# Designing a minibinder against biotin carboxyl carrier protein

A lysine set between two methionines is the signature of this target, the biotin carboxyl carrier protein of acetyl-CoA carboxylase from Lactobacillaceae, in which it serves as the attachment point for biotin.

Target sequence: MEIDRIKKLIKLLNDSDLSHLEVEDKSGHIVLEKQISNVPPATAPVEAKTFEPEKTAKKVIKAPFVGTFYTSEQPDKAPLVKAGDKVEKDQVVGIIEAMKMMNEIKSDLSGTIDKVLVTNGDAVEYDQPLFTLKD

Starting binder, 93 residues: GPPRYRVDVIDEDGDRAWAIGYANRPGHARLYMNLLYYIALMLMAMNLEEALRRARGDKKLRKRLKKKIKKTRRKMRKAAKEHKKIEREIANQ

Predicted structure:
Amino acid sequence: MEIDRIKKLIKLLNDSDLSHLEVEDKSGHIVLEKQISNVPPATAPVEAKTFEPEKTAKKVIKAPFVGTFYTSEQPDKAPLVKAGDKVEKDQVVGIIEAMKMMNEIKSDLSGTIDKVLVTNGDAVEYDQPLFTLKD
Amino acid sequence: GPPRYRVDVIDEDGDRAWAIGYANRPGHARLYMNLLYYIALMLMAMNLEEALRRARGDKKLRKRLKKKIKKTRRKMRKAAKEHKKIEREIANQ
Repeated sequence: MEIDRIKKLIKLLNDSDLSHLEVEDKSGHIVLEKQISNVPPATAPVEAKTFEPEKTAKKVIKAPFVGTFYTSEQPDKAPLVKAGDKVEKDQVVGIIEAMKMMNEIKSDLSGTIDKVLVTNGDAVEYDQPLFTLKD
Repeated sequence: GPPRYRVDVIDEDGDRAWAIGYANRPGHARLYMNLLYYIALMLMAMNLEEALRRARGDKKLRKRLKKKIKKTRRKMRKAAKEHKKIEREIANQ
């Protein structure tokens, strides 16, 4: 583990409210503490998250506002898009209903739909991912 | 003991860095998680920069590494901006 790495970690620990910082990668393992003597450590993480890459250049179409997502303009029609479909910029790919208004969701990207992340009738939030595109 | 937080970051090649932190401020979990994310990204960037220094004479590998470094640094900048946003949100509570 290089000394520059340790110096940067010390600065980050010192500039934060963390009392303990432990890191590991392929270059090594480092443990740093601002000692609060004789405090037993927690046994399990309170909160943990793994960030995995979106695959190289993976793109997402997100909800432009909160509402109810529909896959088509009418309840009995086939979805406007599905996995494997090619979409163009400004193409309508779904509908969000909010306050009795139907609003079109337009793709701001061109590409092929990889996954549909929501189901017809789902409540969706602002910036919630709806579709992924293949690279 | 104080609450413990963990973030793992995995890149396209399966390389992993993780960071664990302890802190005891209720309501600050988002701040700690974002800081740990930044730290894990920093470790990844440093490893990529070392790999770039060792990839002399391999133009294709060097170009690929530079692209990964740029991407990782962009994520770090976004995390730094997010840190300030979270601090403001906490201060307004």

Structures and outcomes here are all computed, so each ranking reflects a modelled interface and not an experiment.

At the start, the binder's second strand pairs with target S19 to E24, its first helix lies against target R5, K8, L9 and L12, and its first strand follows target T43 to F51. Residues belong to the binder unless marked as the target's.

## 1. E12K + M46I

E12K + M46I ranks far worse than the start. K12 gives up the contact E12 makes with target P53, and I46 keeps target R5 but lets go of target K8. The pose shifts too. A shorter, branched side chain may cover the target helix less well, though either substitution could be responsible.

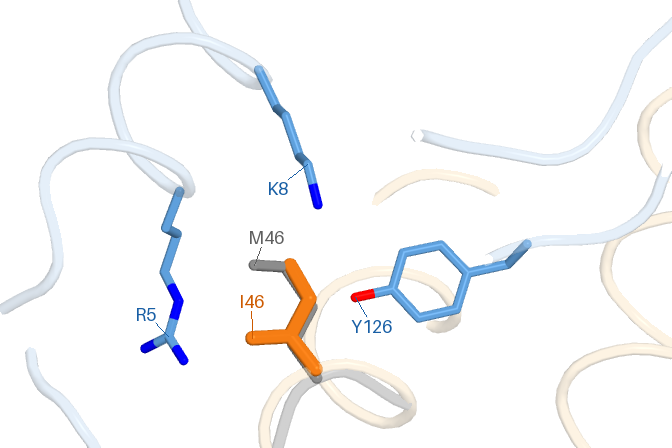
M46I near target R5, K8 and Y126, with the old binder laid onto the new pose, the old side chain gray, the new one orange and target residues blue. Throughout, dashed lines are the polar contacts of just the one model drawn; a bond that most other predictions lack is treated as absent in the text.

## 2. M33Y

On its own, M33Y ranks worse than the start. M33 rests on target E47, A48 and K49, whereas Y33, in a shifted pose, only grazes target M99. Y37 also reaches that methionine, but this apparently fails to repay the first strand's lost contacts with target E47 and A48.

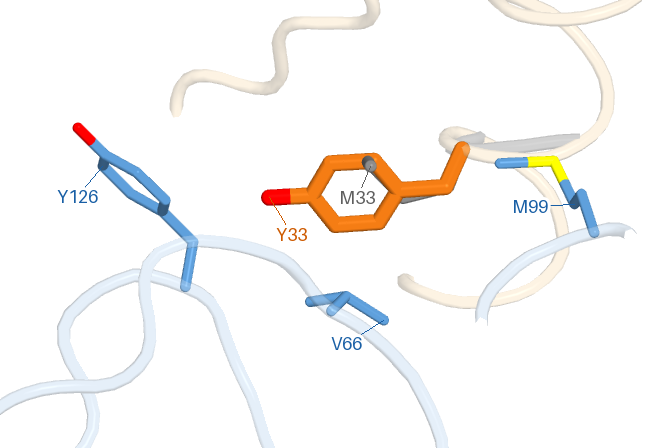
M33Y in the new pose, with target V66, M99 and Y126.

## 3. I10Y + A17Y + I20R

The mutant I10Y + A17Y + I20R ranks far worse. I10 and I20 pair through their backbones with target F51 and E22 respectively, and A17 skims target E24 and D25. Larger side chains might disturb this pairing, but the mutant cannot be placed reliably, so its contacts offer no explanation.

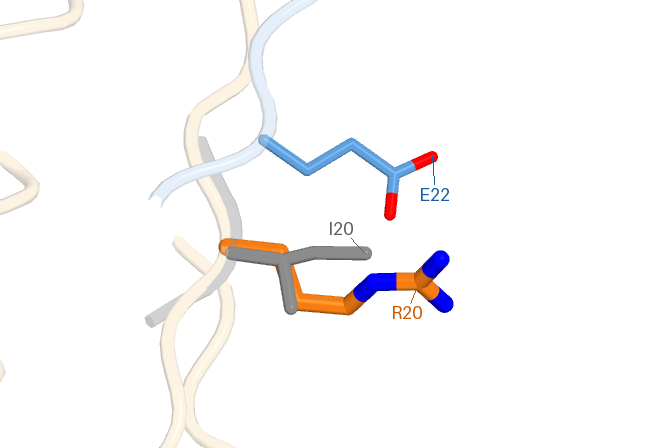
I20R laid onto the earlier pose, beside target E22.

## 4. A19F + M42W

With A19F + M42W, the design ranks far worse, and its placement is again uncertain. A19 lies at the edge of target E22 and V23, while M42 nestles among target K8, L9 and L12. Crowding by either new ring is plausible but unproven.

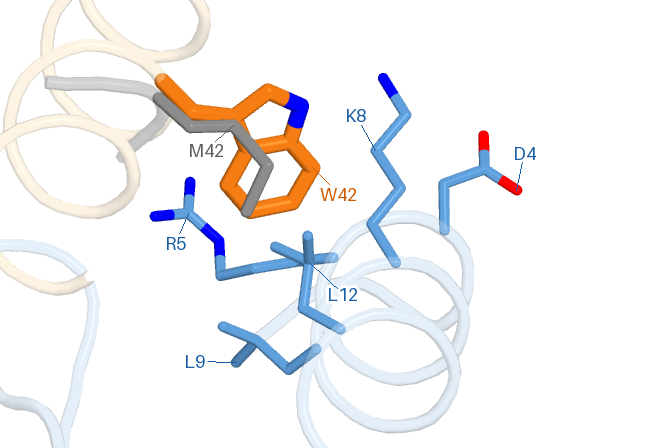
M42W laid onto the earlier pose, near target K8, L9 and L12.

## 5. I10E + A29S + M33Y

I10E + A29S + M33Y ranks better and becomes the best design so far. The pose shifts, and all three positions exchange target E47 to F51 for new partners. E10 pairs with the backbone of target M99, forms a salt bridge to target K100, the signature lysine, and leans on target M101. S29 hydrogen-bonds to target D108. Y33 lies against target P64, F65 and I105 and bonds to the backbone of target E104 and K106.

Tyrosine suits such a mix of nonpolar surface and exposed backbone. Since M33Y alone ranks worse, any benefit it brings seems to depend on one or both companions.

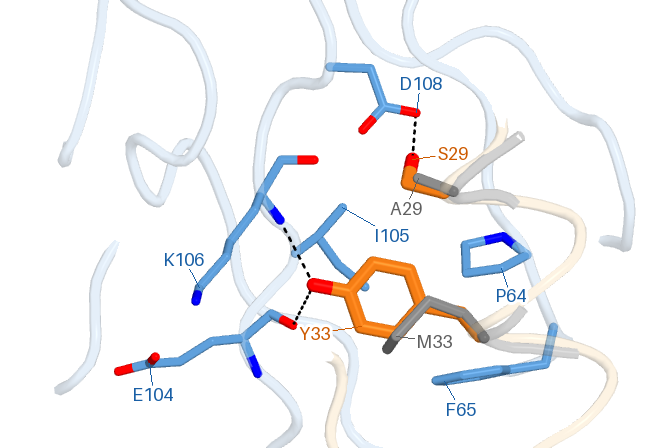
M33Y and A29S in the new pose, with target P64, F65, E104 to K106 and D108.

## 6. W18N + I20L + Y32V

W18N + I20L + Y32V leaves the ranking about level and is not kept. N18 loses the tryptophan's contacts with target E22, V23 and H29, and V32 largely withdraws from target D17 and L18. Yet N18 and L20 preserve the backbone bonds to target E24 and E22, suggesting that pairing matters more here than side-chain coverage.

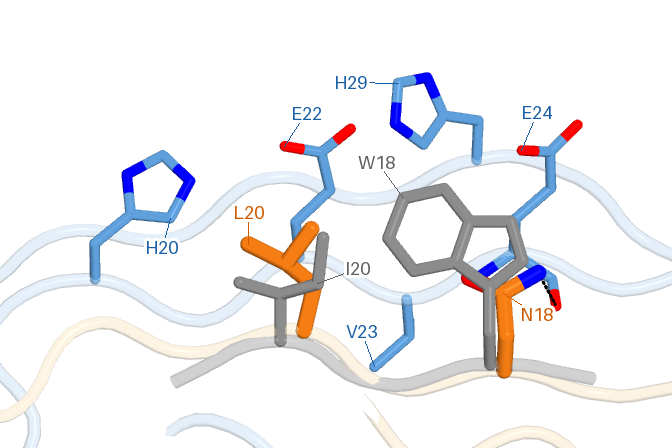
W18N and I20L beside target H20, E22 to E24 and H29.

## 7. M44F

The single substitution M44F ranks better and is carried forward. Both side chains contact target M99, but a flat, rigid ring probably gives that flexible methionine a better seat. Y37 now meets it too, although K75 no longer does. E10 also settles against target K100, and Y5 against target K106.

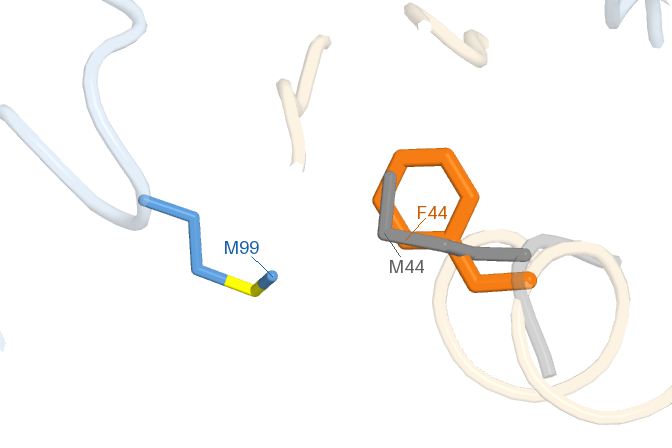
M44F beside target M99.

## 8. R25Y + Y37H + E50R

Against the best design so far, R25Y + Y37H + E50R ranks worse. Y25 touches target D17 but cannot replace the arginine's salt bridge. H37 retains target F65 and loses target M99. R50 gains a hydrogen bond to target S27, yet trades one like-charged neighbour, target E2, for another, target R5. Any of these could contribute.

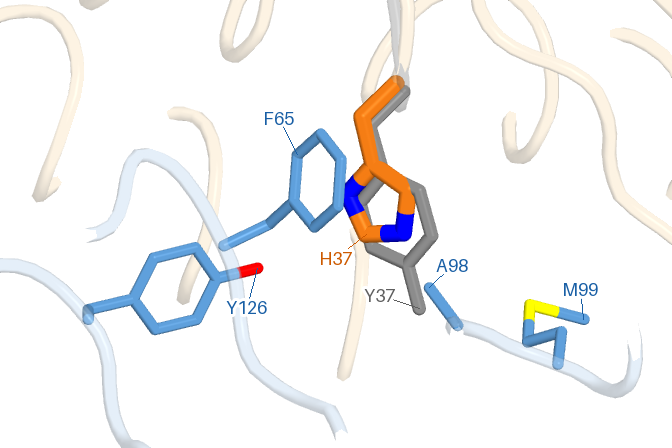
Y37H with target F65, A98, M99 and Y126.

## 9. Y22R + M42L

Y22R + M42L ranks worse. R22 keeps the tyrosine's contacts with target S19 and H20, whereas L42 loses target L9 and only brushes target K8 and L12. That points toward a need for methionine's reach, without isolating it. Y5 also parts from target D90 and K106.

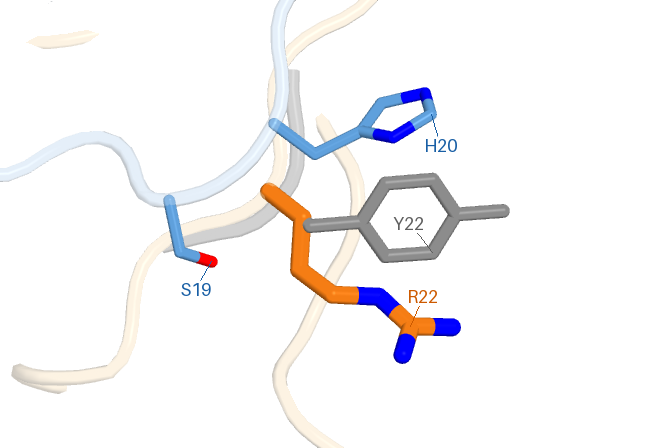
Y22R beside target S19 and H20.

## 10. Y22E + Y33M

The pair Y22E + Y33M ranks far worse. E22 still pairs with target S19 and H20, but M33 holds none of the tyrosine's contacts around target P64, F65 and I105. The pose shifts, and R4 and Y5 release target K106. Losing the ring and hydroxyl at position 33 looks the likelier cause.

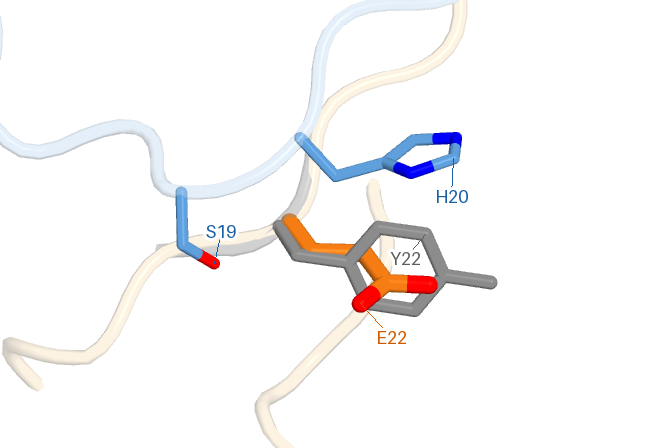
Y22E in the new pose, beside target S19 and H20.

## 11. S29N

S29N alone ranks far worse. Serine bonds to the backbone of target K106 and D108; asparagine bonds to both residues and adds target S107, so local hydrogen bonding does not explain the drop. However, Y33 loses target F65, and Y5 loses target D90 and K106. The larger amide may nudge neighbouring surfaces apart.

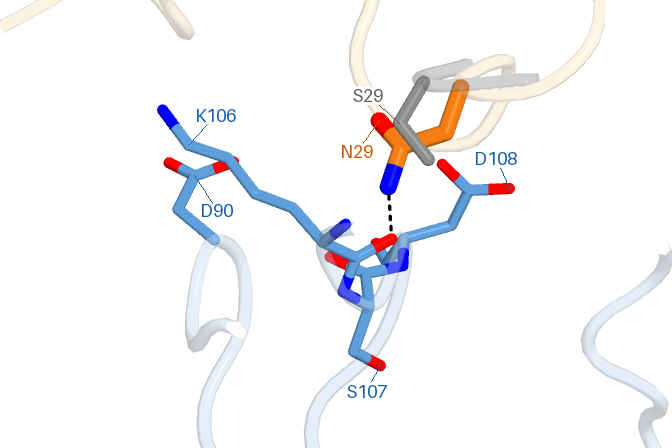
S29N with target D90, K106, S107 and D108.

## 12. Y22W + R25G + R30S

Together, Y22W + R25G + R30S rank far worse. W22 maintains the strand pairing, but G25 and S30 have no lasting contact with the target. The salt bridges to target D17 and D127 disappear, as does packing against target K62 and P64. The shifted pose suggests that one or both arginines help orient the binder.

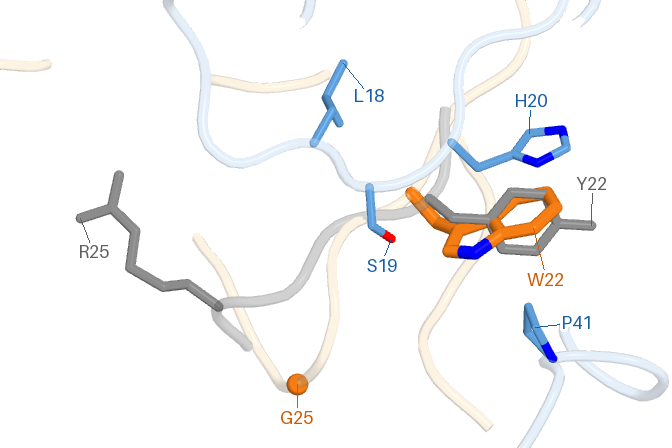
Y22W and R25G in the new pose, with target L18, S19, H20 and P41.

## 13. Y33R

The Y33R mutant ranks far worse. Arginine finds no stable partner, the pose shifts, and R4 and Y5 again leave target K106. Here position 33 is isolated: a flexible, charged chain seems a poor replacement for a ring on the nonpolar patch of target P64, F65 and I105.

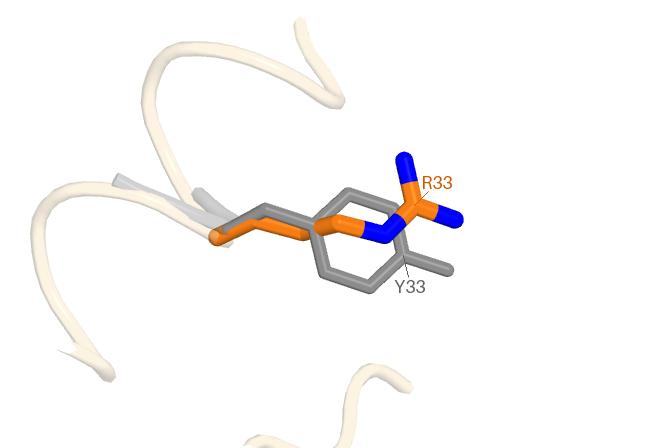
Y33R in the new pose, with no target residue near enough to draw.

## 14. D11E + L36M + K78E

D11E + L36M + K78E ranks worse, although M36 sits more fully on target L18 and L21 than leucine does. Positions 11 and 78 remain marginal contacts, near target K100 and Y126 respectively. Y5 loses target D90 and K106, but the local contacts reveal no clear culprit.

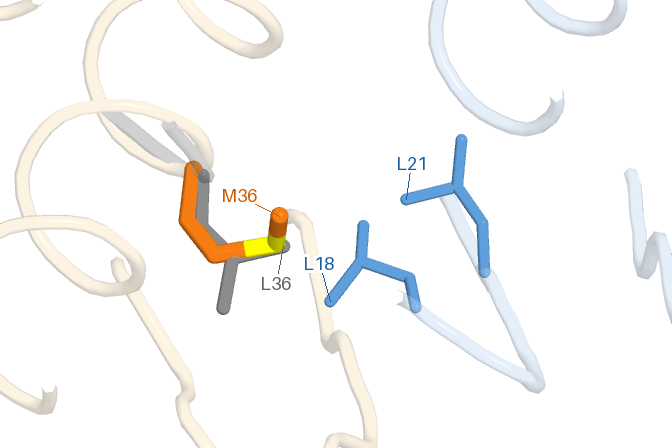
L36M beside target L18 and L21.

## 15. G21A + H83R

With G21A + H83R the design ranks better, and both substitutions are kept. Alanine's methyl turns a glancing contact with target L18 into real packing, while L35 leaves that leucine and Y5 nestles against target D90. Position 83 makes no persistent target contact before or after. A21 is thus the more visible explanation, though it is not tested alone.

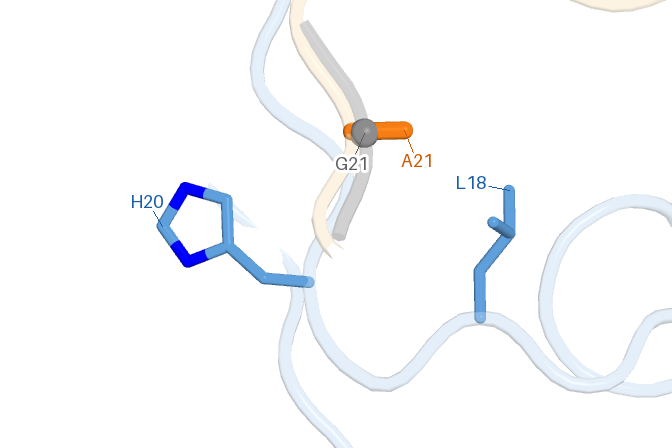
G21A beside target L18 and H20.

## 16. R30A + K78A

R30A + K78A ranks far worse than the best design so far. R30 lies across target K62 and P64 and, despite that lysine's like charge, forms salt bridges to target D108 and D127. A30 merely grazes the proline, and Y5 loses target D90 and K106. Because A78 still contacts target Y126, the missing arginine is the stronger suspect.

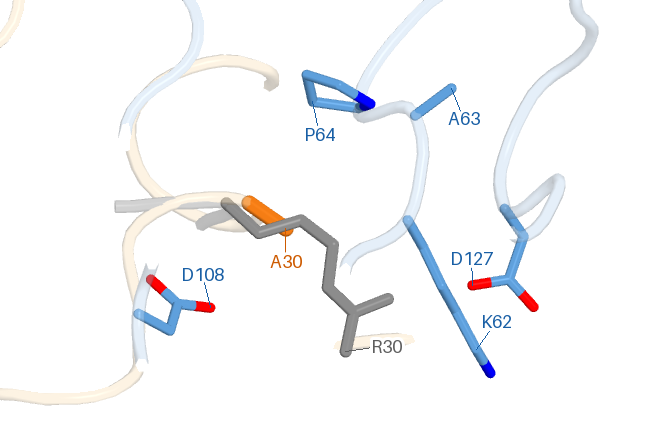
R30A with target K62, P64, D108 and D127.

## 17. Y22L + S29N + M42D

The combination Y22L + S29N + M42D ranks far worse. L22 preserves the strand pairing. N29 again reaches target S107 while Y5 loses target D90 and K106, echoing mutant 11. D42 gains a salt bridge to target K8 but abandons target L9 and L12, probably a poor trade, although S29N alone could account for the outcome.

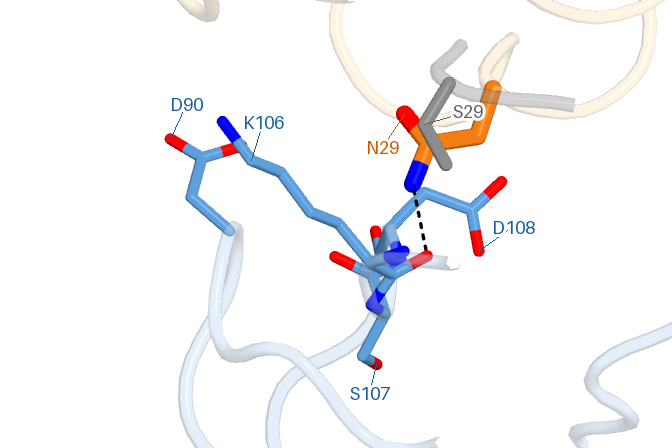
S29N in this combination, with target D90 and K106 to D108.

## The overall best design

Mutant 15 is the overall best, carrying I10E + G21A + A29S + M33Y + M44F + H83R. It ranks far better than the start, and its interface is predicted with confidence.

Final sequence: GPPRYRVDVEDEDGDRAWAIAYANRPGHSRLYYNLLYYIALMLFAMNLEEALRRARGDKKLRKRLKKKIKKTRRKMRKAAKERKKIEREIANQ

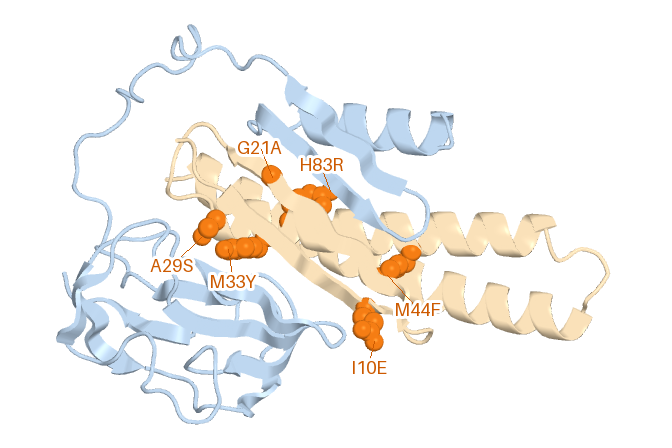
The whole final complex, with the target pale blue, the binder pale orange and side chains that differ from the start as orange spheres.

## What this target wants

The predictions favor a binder that pairs a strand with target S19 to E24 and lays a helix against both the target's N-terminal helix and the surface around target F65 and M99. Along that strand, positions 18 and 20 tolerate some change while pairing survives, and the best design places a small alanine at 21 against target L18.

On the binder's helix, single substitutions support serine at 29, tyrosine at 33 once this pose is established, and phenylalanine at 44 against target M99. Combined substitutions point more tentatively to methionine at 42 and 46, tyrosine at 37, and complementary charges: E10 for target K100, R25 for target D17, and R30 for target D108 and D127. Y5's contacts with target D90 and K106 are worth watching, since many poorer mutants lose them.

The predictions disfavor asparagine at 29 and arginine at 33. Less directly, they argue against removing R30, shortening or enlarging M42, and adding bulk at 17, 19 or 20. An extra hydrogen bond or salt bridge is no assurance of a better rank when the packing around it is lost.